# Mutating a minibinder against Legionella serine/threonine-protein kinase B

The target is serine/threonine-protein kinase B from Legionella, possibly just one domain of it.

Target sequence: MKIILLTSLIIISPLTLAKSYYEPHHIQVFKEKGVCDGCDLSGFDLTTNKNGPIVLKNSNLIRSNFYSPGNRQYSDFSNVMGLRFSMYDGEFSYSNFTNADLRNANLRYNNFTSADFTGANLTGADFYRVNLYHAKISSEQLKSVENICGAILPDGTEKDC

Starting binder sequence: QKVSEEEVEKESKKFVKKAIKKGITENLAFFLLKDYLKKKFGLIFVAHELADKFSKKYWKLLS

Modelled complex:
């Protein structure tokens, strides 16, 4: 089995390779530098006490969490795999969420002013008490979220609870 | 830097009262109060819960 697996590991799908080579050092690099492009951070607590823009583009954030992220304006979450990602109570004005998979993500209490959700999958996401003023987000995307109670919408109108 | 919920509540009530007088909506007041509590009391991890609780409570009582 071991000999066959070594040969198969080289040829096996990129998803299997990513899971096989998940390294604790991705989390250390992210927490130290705020930058981790194409990283596997699934299932980790990403919470850090540093402020400033972060770059997580192309990363696997499935079931990871980022509680009270602080000031993260101009951050890059483009193309993330964020199924059931939990990130709430952060300042993400002008941040890039383009083409992100955020299905069933917990995104409550975030400030997304002027953020870009173009192409993102928001099906089932929790947008309770989010600020979307001037965000790039379509009516179709807004209809797909599970909860938008208490939100400020892109045009400045508001959703009542 | 120890702060009681009672002191936070008193400041939140005062904040909400000003917001109502200025014509700020409850939704916007929540975001402003959350930021205020983080800055004034250093409540990095709980300000969103307290701001949600107290903006709702005092909007109902004072508006």
């Amino acid at each position: 089995m071991k000999i066959i697996l070594l040969t198969s590991l080289i040829i096996i799908s990129p998803l299997t390779l990513a899971k096989s080579y998940y390294e604790p050092h991705h989390i250390q690099v992210f927490k130290e530098k705020g930058v981790c492009d194409g990283c596997d951070l699934s299932g980790f607590d990403l919470t850090t006490n540093k402020n400033g823009p972060i770059v997580l583009k192309n990363s696997n954030l499935i079931r990871s969490n980022f509680y009270s992220p602080g000031n993260r304006q101009y951050s890059d979450f483009s193309n993330v795999m964020g199924l059931r990602f939990s990130m709430y109570d952060g300042e993400f004005s002008y941040s890039n969420f383009t083409n992100a998979d955020l299905r069933n993500a917990n995104l409550r209490y975030n400030n997304f002013t002027s953020a870009d959700f173009t192409g993102a999958n928001l099906t089932g996401a929790d947008f309770y008490r989010v600020n979307l003023y001037h965000a790039k987000i379509s009516s179709e995307q807004l209809k797909s979220v599970e909860n938008i109670c208490g939100a400020i919408l892109p045009d400045g109108t508001e959703k009542d609870c | 830097q120890k702060v009681s919920e009672e002191e936070v509540e008193k400041e939140s009530k005062k904040f909400v009262k000003k917001a109502i007088k200025k014509g700020i909506t409850e939704n916007l007041a929540f975001f402003l109060l959350k930021d205020y509590l983080k800055k004034k009391f250093g409540l990095i991890f709980v300000a969103h819960e307290l701001a949600d609780k107290f903006s709702k409570k005092y909007w109902k009582l004072l508006s």

Every structure and outcome here is a computed prediction, and none has been checked by experiment.

## 1. K34R and K56R

Binder K34, on helix 2, forms salt bridges with target D89 and E91, while K56, on helix 3, hydrogen-bonds to target Y128. With arginine at both positions, the modelled interaction gets stronger, and this variant becomes the template.

R34 keeps its salt bridges and adds a hydrogen bond to the target's Y109 backbone. R56 still bonds to Y128 and now touches target C161, though it sits near the like charge of target R129. Arginine's longer reach and extra hydrogen-bond donors may help at either position.

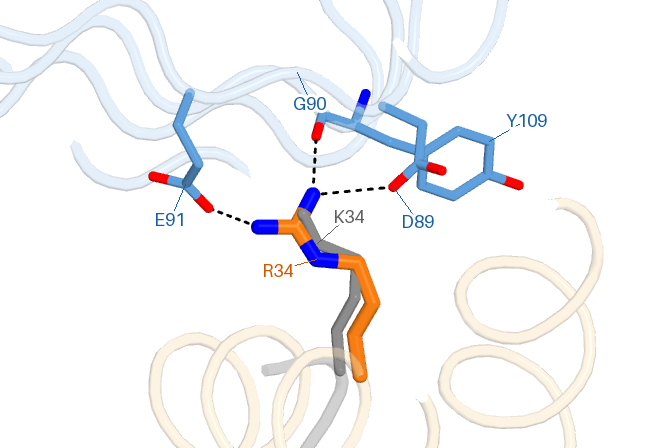
K34R beside target D89, E91 and Y109, with the old side chain gray, the new one orange and target residues blue. Dashes in these pictures mark polar contacts in a single prediction; the text follows the consensus of the predictions, so the two can differ.

## 2. F30L and D52E

F30, on helix 2, rests against target Y109 and R129. D52, on helix 3, hydrogen-bonds to target Y109 and Y128 and forms a salt bridge with R129. The pair of mutations is predicted to be very damaging.

The binder no longer has a reliable placement. Leucine lacks the flat ring, and glutamate keeps the charge but may overshoot aspartate's partners.

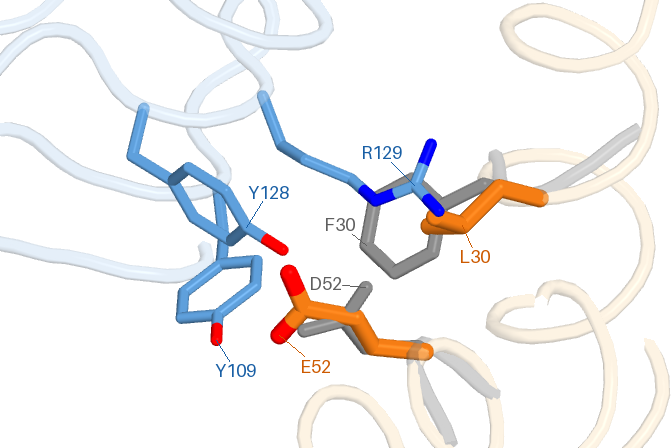
F30L and D52E overlaid on the template's pose, near target Y109, Y128 and R129.

## 3. F45S and D52Q

F45 lies in a binder loop against target S68, and D52 ties together target Y109, Y128 and R129. The modelled interaction gets much weaker.

No trustworthy binding mode emerges. Glutamine cannot form the salt bridge and serine gives up most of the loop residue's bulk, so either could be responsible.

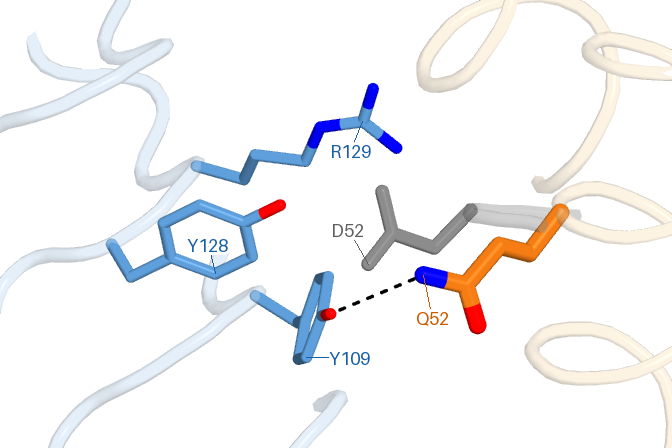
D52Q with target Y109, Y128 and R129.

## 4. R34E and D52A

R34 pairs with the target's acidic D89 and E91, and D52 with its basic R129. Changing both is predicted to do severe damage.

Where the binder sits becomes uncertain. E34 would face acids with an acid, and A52 has no polar side chain, which probably undoes the charge matching at both sites.

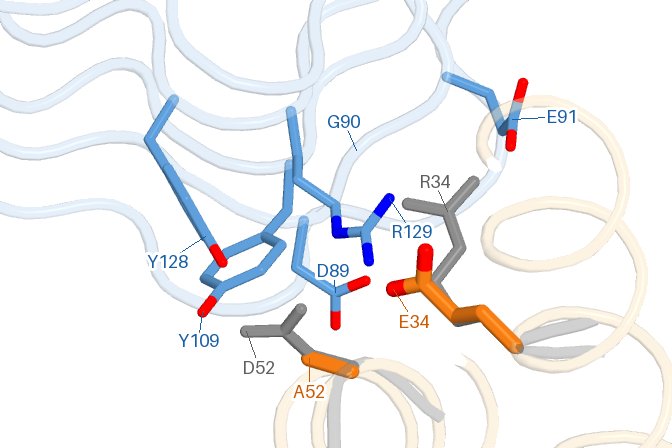
R34E and D52A on the template's pose, with target D89, E91, Y109, Y128 and R129.

## 5. F30E and I44Q

F30 contacts target Y109 and R129, while the binder's loop residue I44 hydrogen-bonds through its backbone to target S68. Here the modelled interaction weakens sharply.

The prediction fails to settle on a complex. Glutamine could make the same backbone bond, so the lost ring at 30 is the likelier cause, although it is not tested alone.

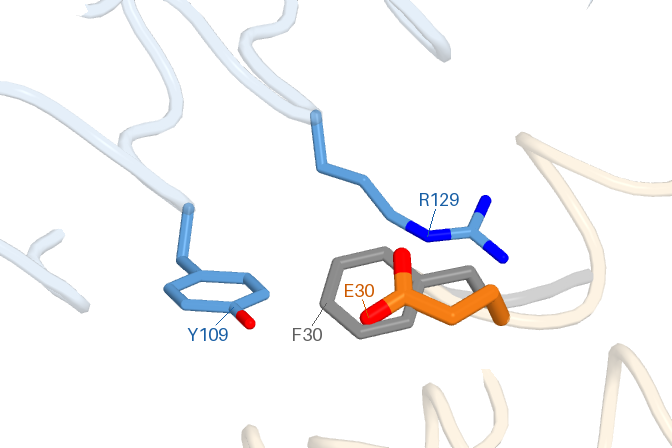
F30E superimposed on the template's pose, beside target Y109 and R129.

## 6. F31Y and R56E

F31, on helix 2, nestles among target R129, V130, N131 and I152. R56 touches target Y128 and C161, close to R129. This combination is predicted to be highly damaging.

The binder cannot be placed with confidence, even though E56 might seem a good partner for R129. Tyrosine's hydroxyl may not fit the site, or R56's contacts may be missed.

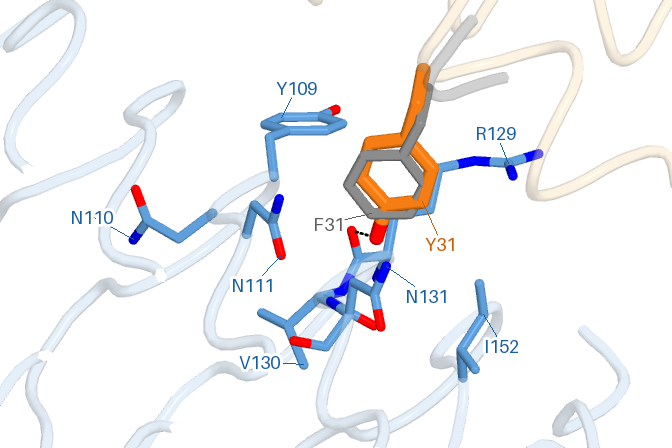
F31Y among target R129, V130, N131 and I152.

## 7. N27D and F31R

N27, early in helix 2, hydrogen-bonds to target E158 and to the backbone of target A151 and K159. F31 covers the neighbouring patch around target V130 and I152. The modelled interaction becomes far weaker.

No dependable docking remains. Aspartate loses asparagine's donor group and would bring negative charge toward E158, while R31 would put positive charge beside target R129.

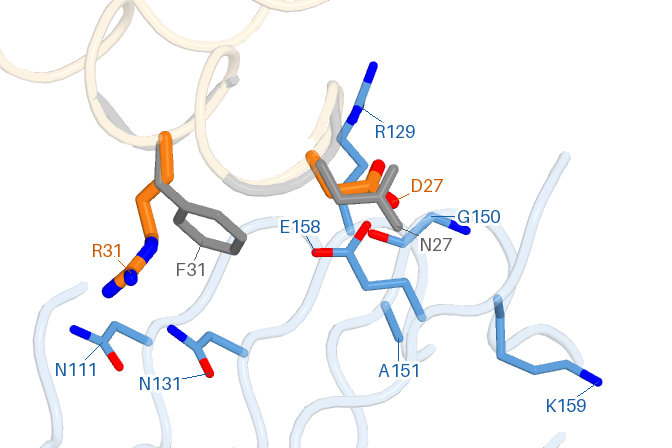
N27D and F31R laid over the template's pose, with target R129, N131, A151, E158 and K159.

## 8. K38V and F45Y

K38, on helix 2, forms a salt bridge with target D89, and F45 leans on target S68. The prediction is a large loss in binding.

Y45 still meets S68, but V38 makes no lasting contact, and binder H48 loses touch with target Y88. The missing salt bridge is the most visible explanation, though the added hydroxyl may contribute.

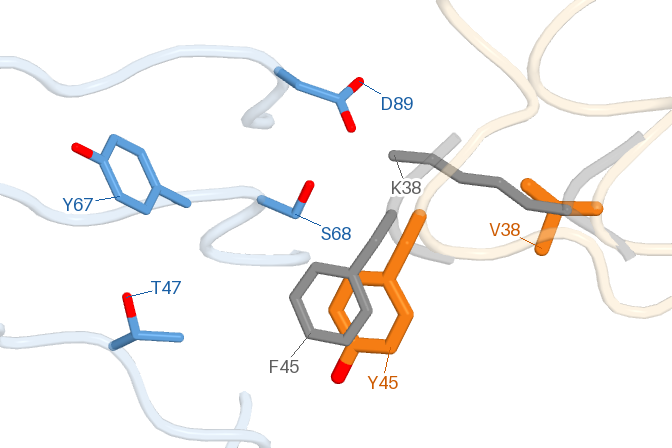
K38V and F45Y near target T47, Y67, S68 and D89.

## 9. F31L and R56L

F31 sits against the target's R129 to N131 loop, and R56 hydrogen-bonds to target Y128. Leucine at both positions is predicted to be very damaging.

The binder's position is left unresolved. L31 is hydrophobic but may cover too little of the patch, and the L56 side chain cannot hydrogen-bond.

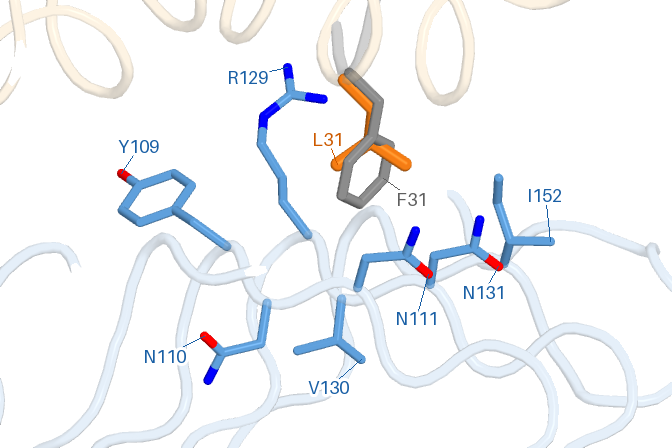
F31L beside target R129, V130, N131 and I152.

## 10. E26D and N27Y

E26, on helix 2, forms a salt bridge with target R129, and N27 lies close against target G150 and E158, bonding to the nearby backbone. The modelled interaction gets a great deal weaker.

This variant yields no convincing complex. Tyrosine is probably too bulky for asparagine's niche, and the shorter D26 may also fall short of R129.

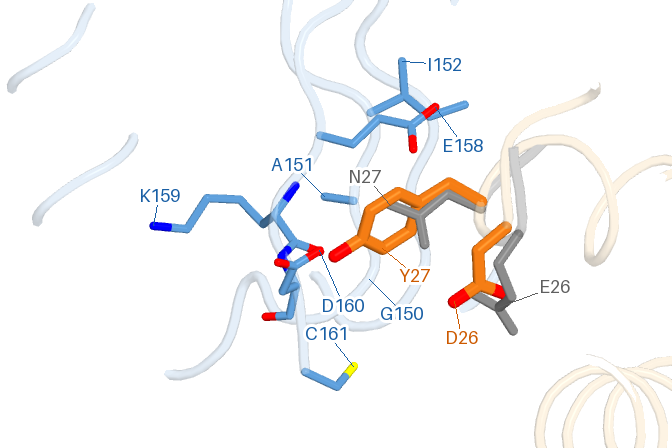
E26D and N27Y on the template's pose, near target G150, A151, E158 and K159.

## 11. F31I and S55L

F31 spans the target surface from R129 to I152, while S55, on helix 3, hydrogen-bonds to that same R129. Together, the mutations are predicted to be severely damaging.

The docking is too uncertain to read contacts from. Branched isoleucine may be a poor substitute for a flat ring, and leucine replaces a small polar group with hydrophobic bulk.

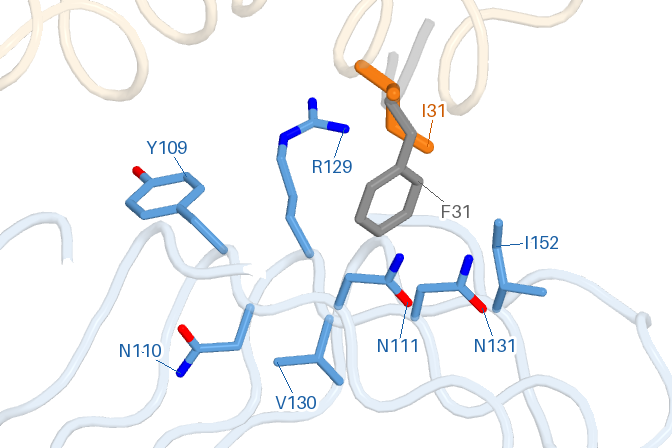
F31I with target R129, V130, N131 and I152.

## 12. V16I and E49L

Neither V16, on helix 1, nor E49, on helix 3, keeps a regular contact with the target. The pair is predicted to be advantageous and is carried into the template.

I16 stays off the interface, L49 just grazes target Y109, and binder F31 gains contact with target N111. These small shifts don't clearly explain the gain, which might involve better packing within the binder.

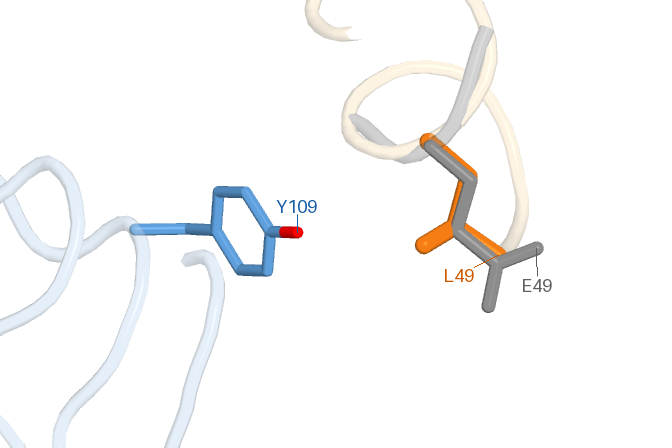
E49L next to target Y109.

## 13. K2E and E26K

K2, in the binder's opening loop, has no persistent target contact, while E26 pairs with target R129. With both charges reversed, the modelled interaction gets stronger, giving a new template.

E2 remains away from the target. The salt bridge at 26 is gone, but binder K26, N27 and L28 now form backbone hydrogen bonds with target E158, and L28 meets target I152. Some contacts lapse, including N27's earlier bond to E158 and F31's touch on target N111. Lysine may suit this acidic region, letting the start of helix 2 settle against E158.

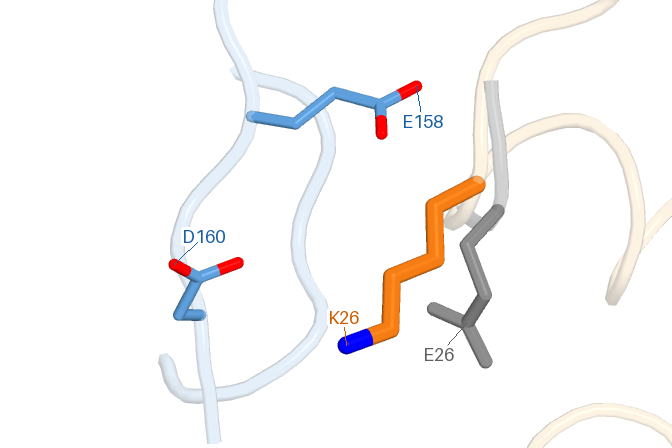
E26K near target E158 and D160, with the previous binder laid onto the new pose.

## 14. F31M and D35L

F31 contacts target R129, V130, N131 and I152. D35, a turn further along helix 2, sits near the like charge of target E91. The modelled interaction gets much weaker.

M31 holds on to N131 alone, and L35 only brushes E91. Binder K26 and L28 lose their bonds to target E158, and L28 leaves I152. Any relief of repulsion seems outweighed by a poorer fit of helix 2.

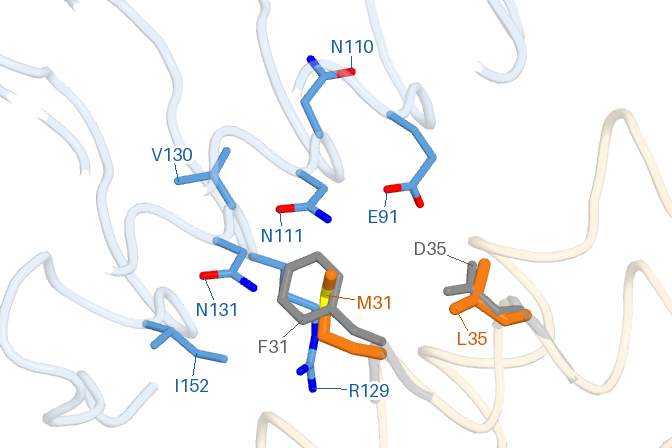
F31M and D35L with target E91, R129, N131 and I152.

## 15. F30M and D52G

F30 and D52 both lie against target Y109 and R129, and D52 also bonds to target Y128. Heavy damage is predicted for this pair.

No credible placement is found. Methionine lacks the ring, while glycine removes all of D52's side-chain bonds and may loosen helix 3.

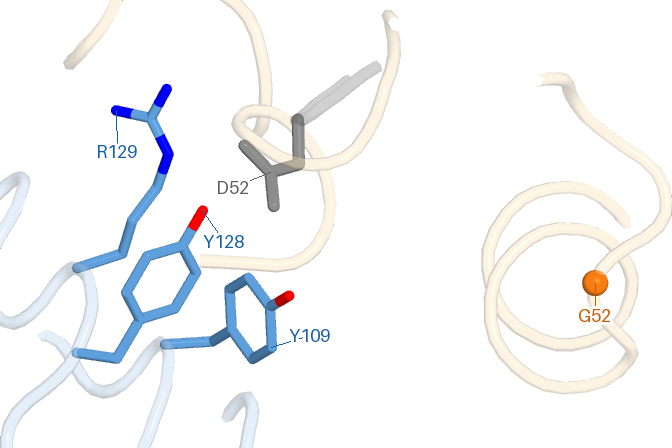
D52G overlaid on the template's pose, with target Y109, Y128 and R129.

## 16. F31M and L61E

F31 occupies the patch by target V130 and I152, whereas L61, late in helix 3, makes no sustained target contact. The modelled interaction gets weaker.

M31 reaches N131 and I152 but not R129 or V130, and E61 stays clear of the target. Incomplete coverage by methionine is the likely cause.

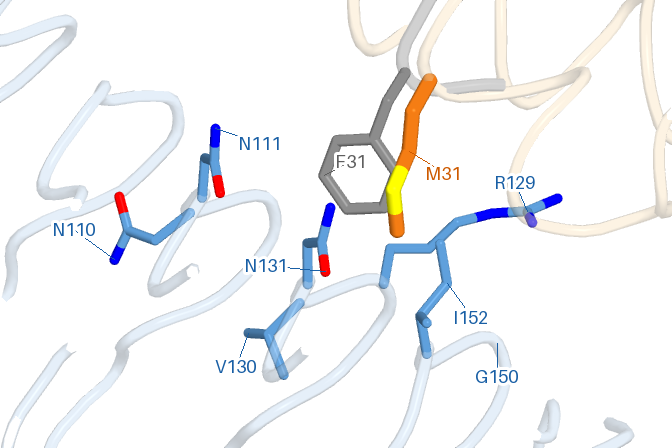
F31M among target R129, V130, N131 and I152.

## 17. F31M and L32K

F31 lies on the target's R129 to N131 loop and I152, while its neighbour L32 does not regularly meet the target. This variant is predicted to be damaging.

M31 again keeps only N131 and I152, and K32 finds no target partner. Binder R56 regains a bond to target Y128, but R34 loses its salt bridge with target E91. A similar decline with a different companion mutation points toward F31M.

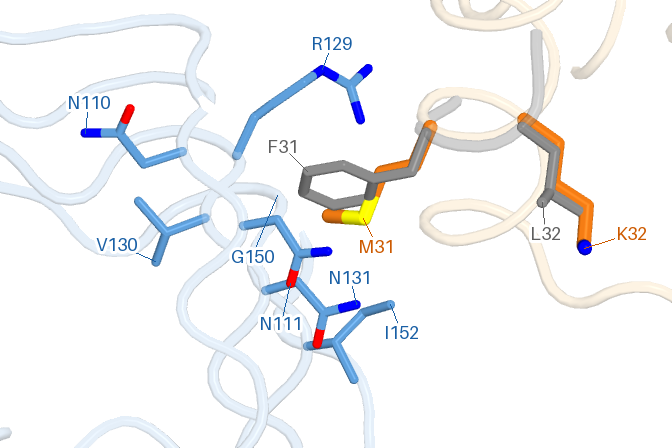
Position 31 in the F31M and L32K variant, with target R129, V130, N131 and I152.

## 18. D35L and L37I

D35 lies near target E91, and L37, also on helix 2, has no stable target contact. The modelled interaction weakens drastically.

The binder's location becomes doubtful, and the template's contacts don't explain why. Both variants containing D35L fare very poorly, so aspartate may have a structural role, though branched I37 could also disturb the helix.

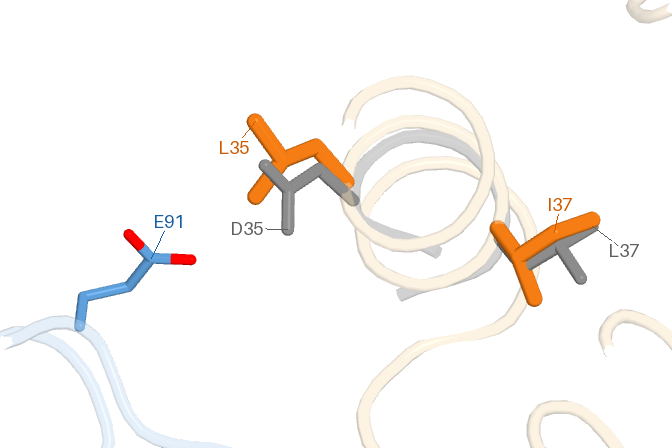
D35L and L37I on the template's pose, with target E91.

## What this target wants

The best design comes from variant 13 and carries K2E, V16I, E26K, K34R, E49L and K56R. It has a confidently modelled interface and is predicted to bind far better than the starting design.

Final binder sequence: QEVSEEEVEKESKKFIKKAIKKGITKNLAFFLLRDYLKKKFGLIFVAHLLADKFSRKYWKLLS

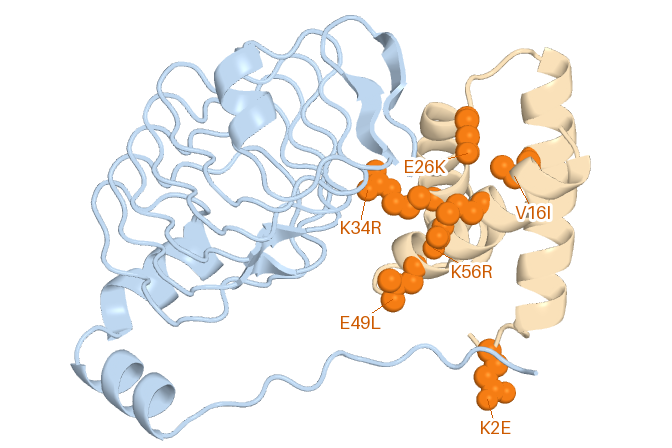
The final complex, with the target pale blue, the binder pale orange and side chains that differ from the start as orange spheres.

Because mutations come in pairs, individual preferences are inferences. The predictions favor phenylalanine at binder positions 30 and 31, covering target Y109, R129, V130, N131 and I152. They favor aspartate at 52 for target Y109, Y128 and R129, and positive side chains at 34 and 38 for the acidic patch of target D89 and E91, with binder H48 also bonding to D89.

At the start of helix 2, they favor asparagine at 27 to bond with the target backbone, and a binder backbone that can reach target E158, as seen with K26. The salt bridge from binder E26 appears dispensable.

The changes to avoid, by these predictions, are replacing either phenylalanine even with similar residues, lengthening or neutralizing D52, adding bulk or charge at 27, and removing positive charge at 34 or 38. Swapping binder D35 for leucine also looks risky, despite the like charge nearby.